The target is a HEPN domain-containing protein from Bacillota.

Target sequence: MTERLLKQELQQAEAAGEKALESLYILRDTLNSAKNWGLLDLFGGGAFTGFIKHSKMEIASGLITRAKKDLEIFQRELKDVPVSLDLRMEIGSFLSFADFFFDDPVSDYLVYSRIQNTREDVEDGIQLVEELLEKLRKQW

Starting binder sequence: SEIEELKEAIEDFKEWVDDLEDAFDNPDEDSDSHAGNIVRVYVEDGNYEQFYSIIKFLNELIAKAEKKLKELEEEENQ

The predicted pose of the binder on its target:
Amino acid sequence: MTERLLKQELQQAEAAGEKALESLYILRDTLNSAKNWGLLDLFGGGAFTGFIKHSKMEIASGLITRAKKDLEIFQRELKDVPVSLDLRMEIGSFLSFADFFFDDPVSDYLVYSRIQNTREDVEDGIQLVEELLEKLRKQW
Amino acid sequence: SEIEELKEAIEDFKEWVDDLEDAFDNPDEDSDSHAGNIVRVYVEDGNYEQFYSIIKFLNELIAKAEKKLKELEEEENQ
């Protein structure tokens, strides 16, 4: 692999990682502002509970779908990057998180009883991507 | 109190909906806001009908919250 091709692969992986991180930040901030979810429960009488649930799912589900897409692209770009020993643990941790994150339907992340766990999963993903990006930038 | 908590929730929710609508109407403006970031994802993905449906729902929810608030205030005056 020529030095120019290596630089291209690293730049593509870094860009995909930055995009995934941006999507995770937006999702995190949305889930953190979800304390107004309790307002929706105050009007919960049968007919509106279903309507509320669908709208909440649509607001956050679009952001989760975008984050899954960006993480998948990042995962694919990482496969083309020659990895140093220092990166193998971070890539492995990210791949494990990404595989876990893809397994569940989007709607499962937005069940009210799971929202706190979903917030924690997003925070974990952010940390993993941040650490990986920091090390990718140092490969230059 | 319950009435004061509901008032604050209504005001916060109205502000959030106003921010979403403003960000959608002005998509080229740079925004650091939570609402601006959400709207950019929907606009970039072409999900305009989904966004409009969400806004309609949120406004209906606000109207119902205001109705509940009036009911609680009427009970307090009895």
């Amino acid at each position: 692999m020529t030095e120019r091709l290596l630089k291209q692969e690293l730049q593509q992986a870094e860009a995909a990682g930055e995009k995934a991180l941006e999507s995770l930040y937006i999702l995190r901030d949305t889930l953190n502002s979800a304390k107004n979810w309790g307002l929706l429960d105050l009007f919960g009488g049968g007919a509106f509970t279903g309507f509320i649930k669908h709208s909440k799912m649509e607001i956050a589900s679009g952001l989760i779908t975008r984050a899954k897409k960006d993480l998948e692209i990042f995962q694919r770009e990482l496969k083309d990057v020659p990895v140093s020993l220092d990166l193998r643990m971070e890539i492995g941790s990210f791949l494990s998180f990404a595989d876990f994150f893809f397994d569940d339907p989007v709607s499962d992340y937005l069940v009210y009883s799971r929202i706190q766990n979903t917030r924690e999963d997003v925070e974990d993903g952010i940390q993993l991507v941040e650490e990986l990006l920091e090390k990718l930038r140092k490969q230059w | 109190s319950e009435i004061e908590e509901l008032k604050e929730a209504i005001e916060d929710f109205k502000e959030w909906v106003d921010d979403l609508e403003d960000a959608f109407d002005n998509p080229d403006e740079d925004s650091d806001s939570h609402a601006g970031n959400i709207v950019r994802v929907y606009v970039e993905d072409g999900n305009y009908e989904q966004f409009y449906s969400i806004i309609k729902f949120l406004n209906e929810l606000i109207a119902k919250a205001e109705k509940k608030l009036k009911e609680l205030e009427e009970e307090e005056n009895q």

All structures and binding effects described here come from computational prediction, not from laboratory measurement.

The first variant changes the binder from A to E at position 9, V to I at position 41 and K to M at position 64, and it ranks better. In helix 1, E9 keeps alanine's contact with target L39 and adds a hydrogen bond to its backbone. In helix 2, the larger I41 rests on the same target residues as valine: I26, L63 and R66. In helix 3, the uncharged M64 reaches target F51 as well as F48. Any of these could contribute, and all three enter the parent sequence, the design on which further edits are made.

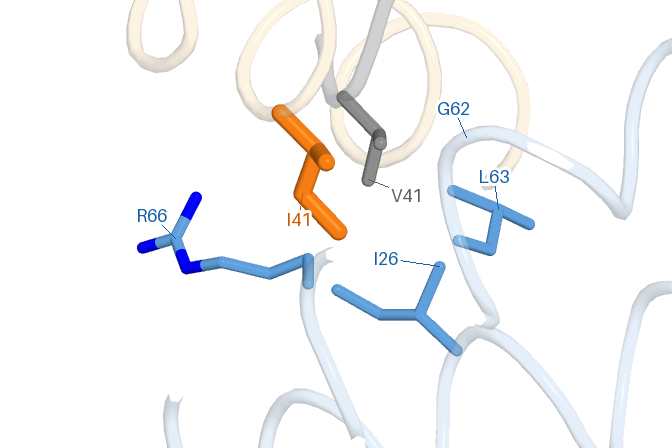
V to I at position 41 beside target I26, L63 and R66, with the old side chain gray, the new one orange and target residues blue. Each close-up shows one of several predicted models, with close polar atoms joined by dashes; the text counts only contacts that most of the models share.

Next come F to A at position 13, I to V at position 41 and M to K at position 64. The variant ranks far worse, with no reliable placement on the target. Two edits simply restore starting residues, which casts suspicion on F13. It has no stable target contact in the parent but may support the binder's fold, though this variant cannot separate the effects.

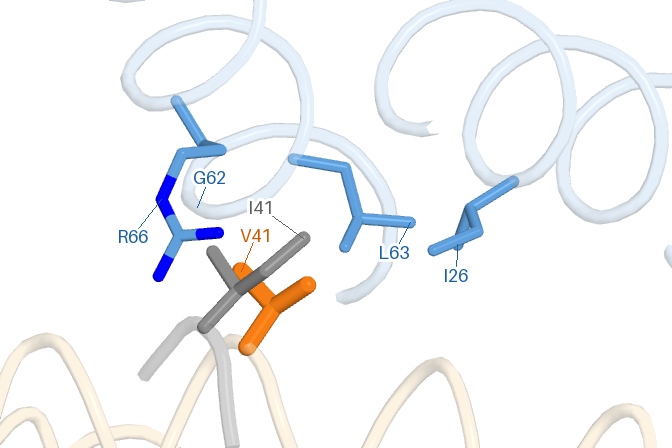
I to V at position 41, near target I26, L63 and R66.

With N to Q at position 47, predicted binding is sharply reduced and the binder's position becomes uncertain. N47, in helix 3, has no consistent contact with the target, so the contacts do not explain this result.

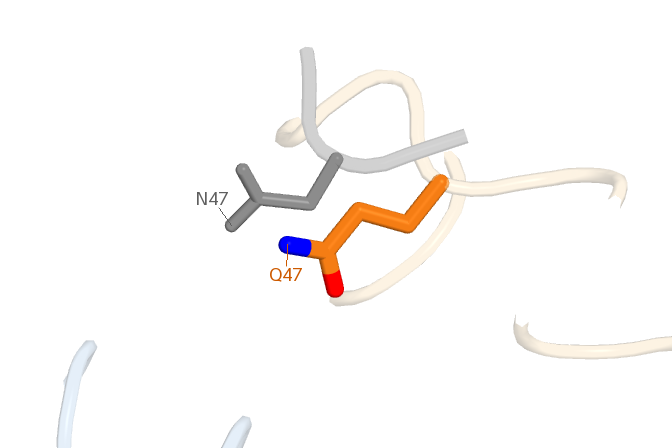
N to Q at position 47, with no target residue close enough to draw.

Changing R to F at position 40 is predicted to destabilize the complex severely, leaving no dependable binding arrangement. In the parent, this helix 2 arginine forms a salt bridge with target E22. An uncharged ring cannot replace that pairing, which likely accounts for the drop.

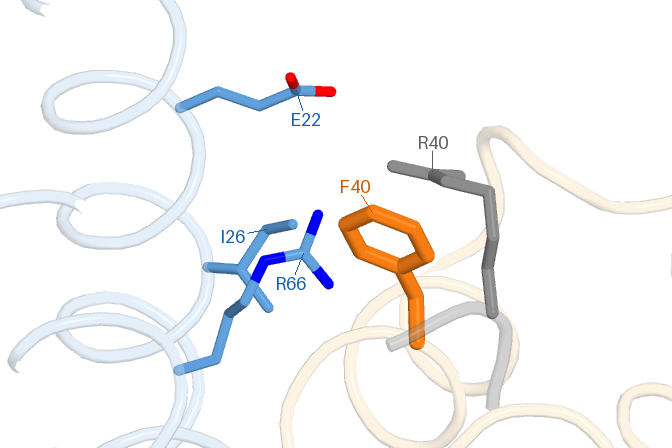
R to F at position 40, laid onto the parent's pose near target E22, I26 and R66.

L to Y at position 6 underperforms by a wide margin in silico. The helix 1 leucine lies against target L39, whereas the tyrosine variant has no convincing placement. A rigid ring with a polar tip may fit this hydrophobic spot poorly.

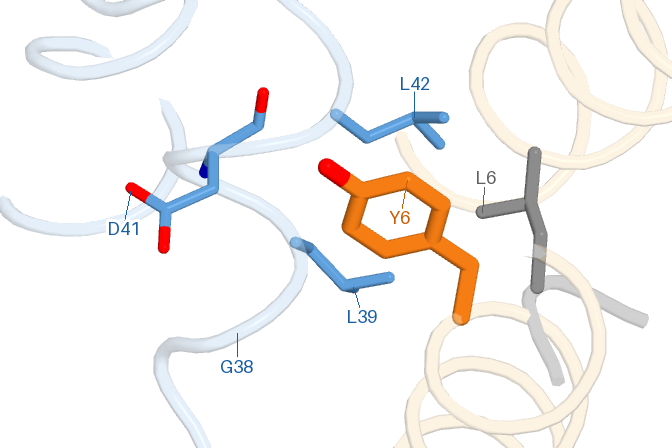
L to Y at position 6, beside target G38, L39, D41 and L42.

Pairing I to F at position 38 with Q to Y at position 50 ranks far lower, and the model cannot settle on a complex. Binder I38 had nestled against target I59 and L63, while Q50 hydrogen-bonded to target S61. Crowding by either ring, or loss of that bond, could be responsible.

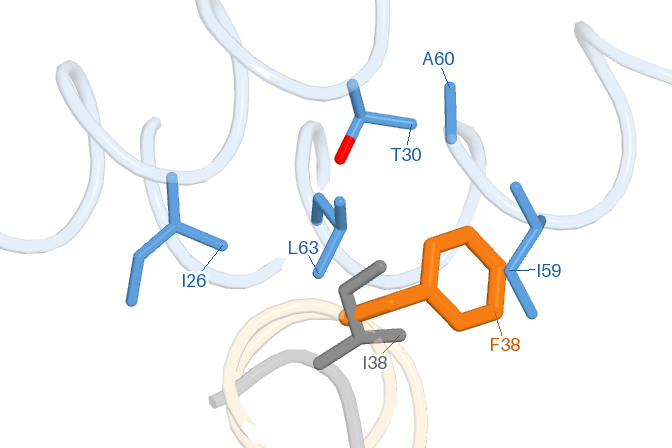
I to F at position 38, laid onto the parent's pose near target I26, T30, I59 and L63.

Predicted binding falls steeply with I to E at position 54 and E to K at position 60, and no clear docking remains. Binder I54 sits against target E58 and I59, while E60 has no steady partner on the target. Putting a negative charge beside target E58 seems the likelier problem, although neither edit is tested alone.

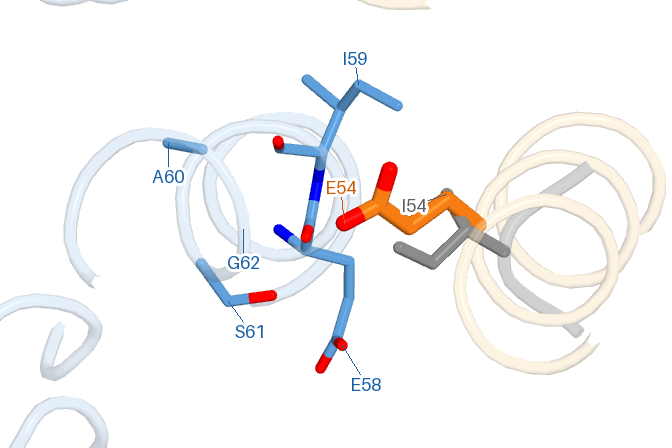
I to E at position 54, laid onto the parent's pose near target E58, I59 and G62.

The combination of D to V at position 45, F to Y at position 57 and L to V at position 61 ranks far worse, without a trustworthy pose. Valine cannot make D45's salt bridge to target R66. Tyrosine adds a hydroxyl to a ring that met target F51, S55 and E58, and V61 shortens a side chain that reached target F51 and I52. Each is a plausible cost.

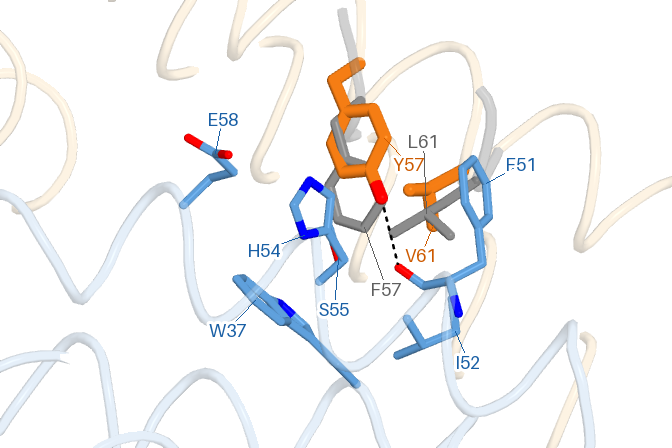
F to Y at position 57 and L to V at position 61, near target F51, I52, S55 and E58.

A to L at position 65 is predicted to destabilize the complex greatly, and the binder loses its defined placement. The helix 3 alanine only grazes target L39, F43 and F48. That might look like a gap to fill, but the result suggests too little room for leucine.

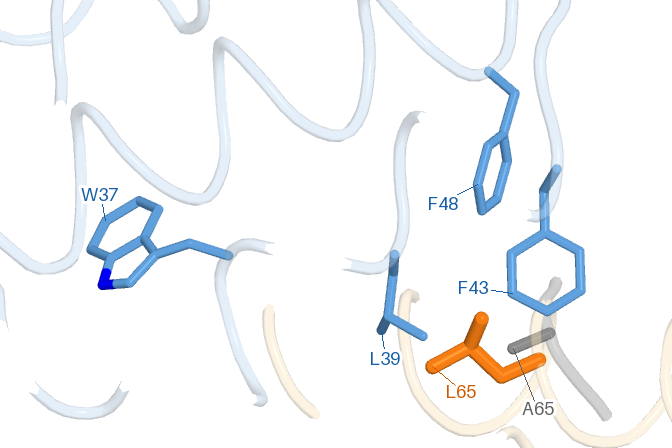
A to L at position 65, facing target L39, F43 and F48.

For I to E at position 41, predicted binding is heavily reduced, with no credible complex. Glutamate could in principle pair with target R66, but the isoleucine also covers target I26 and L63. Burying a charge against those hydrophobic residues probably costs more than it offers.

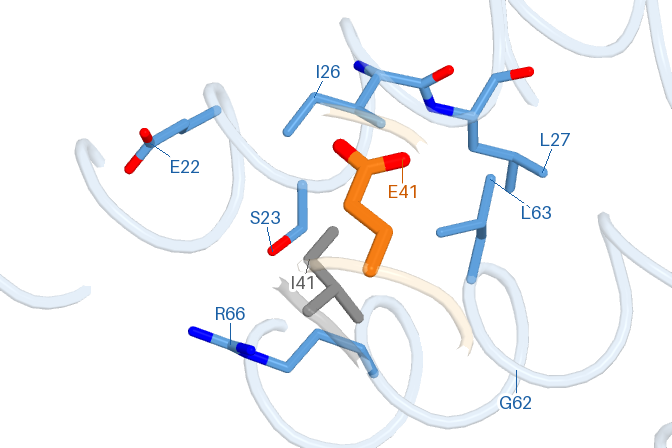
I to E at position 41, laid onto the parent's pose near target I26, L63 and R66.

E to D at position 44 ranks far lower and leaves the docking unresolved. The parent's E44 forms a salt bridge with target R66. Aspartate keeps the charge but is one carbon shorter and less suited to helices, so reach or helix stability may matter. The parent sequence still carries only the first three edits.

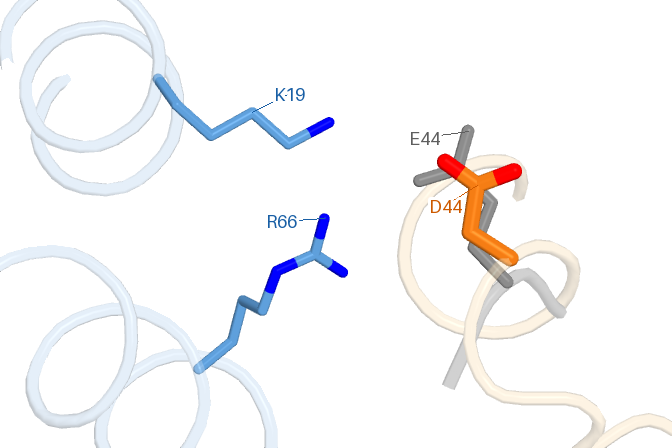
E to D at position 44, near target K19 and R66.

A variant with E to K at position 2 and Y to F at position 42 outperforms the parent in silico. Binder position 2 only brushes the target, at L42 before and L39 after. F42 gives up tyrosine's hydrogen bonds to the backbone of target I59 and G62 but still lies against both, suggesting that the ring is enough.

Elsewhere, binder L6 and I10 gain contact with target L40, and E9 with target W37, while Q50's bond to target S61 and some packing by binder I38 and F57 disappear. Neither edit can take sole credit, and both join the parent sequence.

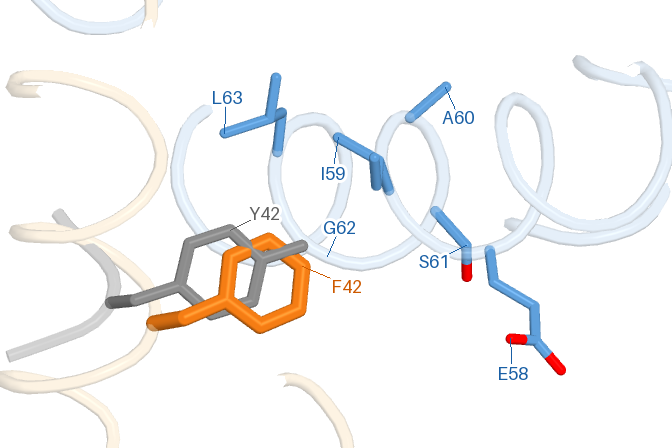
Y to F at position 42, against target I59 and G62.

K to N at position 68 ranks far worse. Both side chains touch target F43 from helix 3, though lysine's long carbon chain may cover the ring better. Binder D12 also loses its salt bridge to target K35 and hydrogen bond to target W37, hinting at a wider shift.

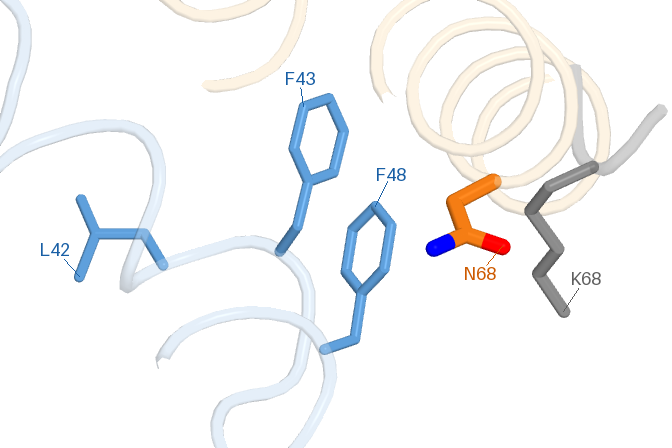
K to N at position 68, near target L42, F43 and F48.

With Q to R at position 50, predicted binding is improved. The glutamine no longer has a stable target contact in this parent, and the longer arginine restores a hydrogen bond to target S61. Binder R40 also regains its salt bridge with target E22. Extra reach is a plausible explanation, and R50 is carried into the parent sequence.

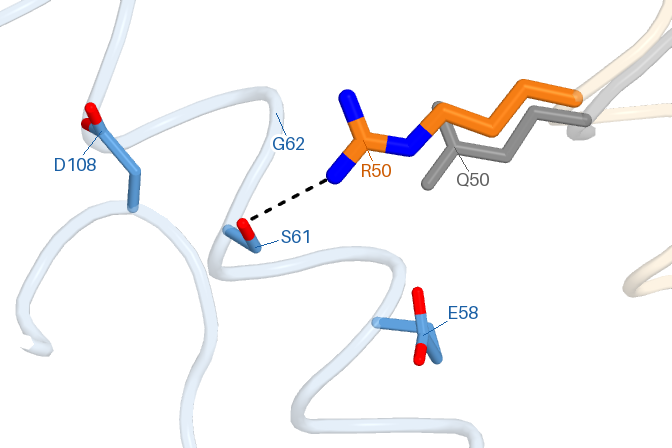
Q to R at position 50, near target E58, S61 and D108.

L to E at position 58 of the binder ranks lower. The glutamate keeps leucine's contact with target S55 and adds a hydrogen bond to it. However, three helix 1 interactions vanish: binder I10 with target L40, D12 with target K35, and F13 with target I52. The local gain apparently does not offset those losses.

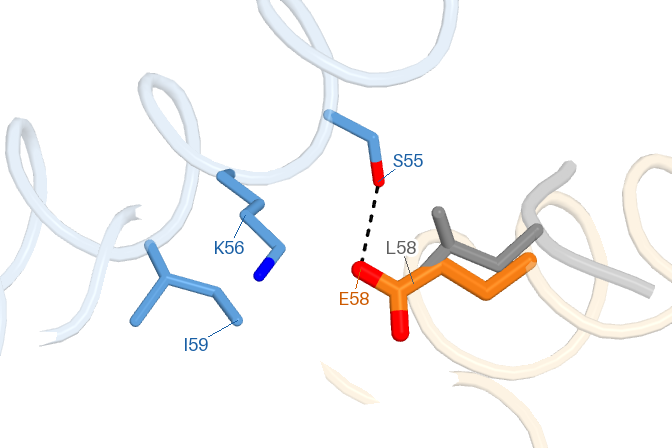
L to E at binder position 58, beside target S55, K56 and I59.

Together, W to F at position 16, F to L at position 57 and E to Q at position 60 underperform in silico. The smaller F16 leaves target W37 and K56 for I59. L57 keeps target F51 and adds H54, while Q60 newly touches target F51. The same three helix 1 interactions are lost, perhaps because that helix shifts, but no single edit can be blamed and none is kept.

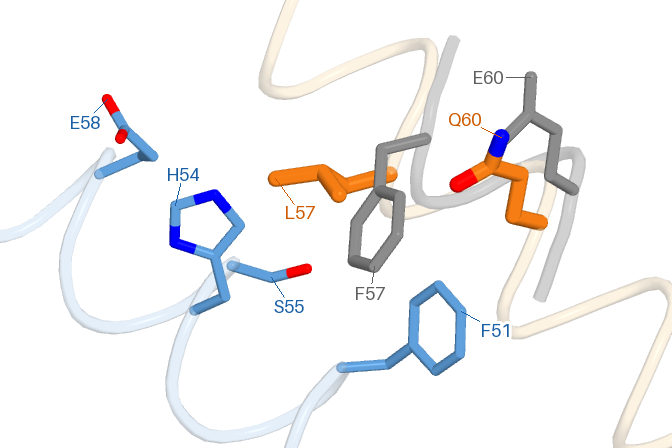
F to L at position 57 and E to Q at position 60, near target F51, H54, S55 and E58.

The best design overall is the variant that introduced R50, also carrying K2, E9, I41, F42 and M64. It ranks far better than the start, with a confidently predicted interface.

Final binder sequence: SKIEELKEEIEDFKEWVDDLEDAFDNPDEDSDSHAGNIVRIFVEDGNYERFYSIIKFLNELIAMAEKKLKELEEEENQ

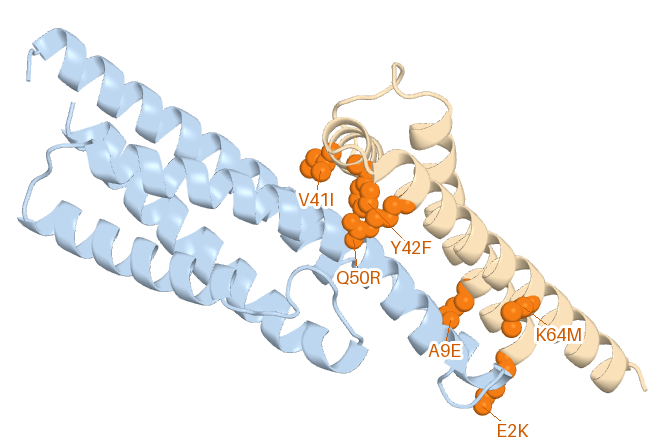
The final complex, with the target pale blue, the binder pale orange and side chains that differ from the start as orange spheres.

The predictions favor a hydrophobic center: binder I38, I41, F42 and I54 covering the patch around target I26, I59 and L63. Along helix 3, they favor nonpolar F57, L61 and M64 against target F48 and F51, a small residue at 65, leucine at 58 and lysine at 68 beside target F43. Helix 1 contributes L6 and I10 against target L40, with F13 and W16 against target W37.

Around these, the favored polar partners are binder R40 for target E22, E44 and D45 for target R66, R50 for target S61, D12 for target K35, and E9 for the backbone of target G38 and L39. The predictions argue against acidic residues at binder positions 41 and 58, and possibly 54, extra bulk at 6 or 65, shorter side chains at 44 or 68, and losing the charge at 40. They also favor keeping N47, even though it has no steady contact with the target.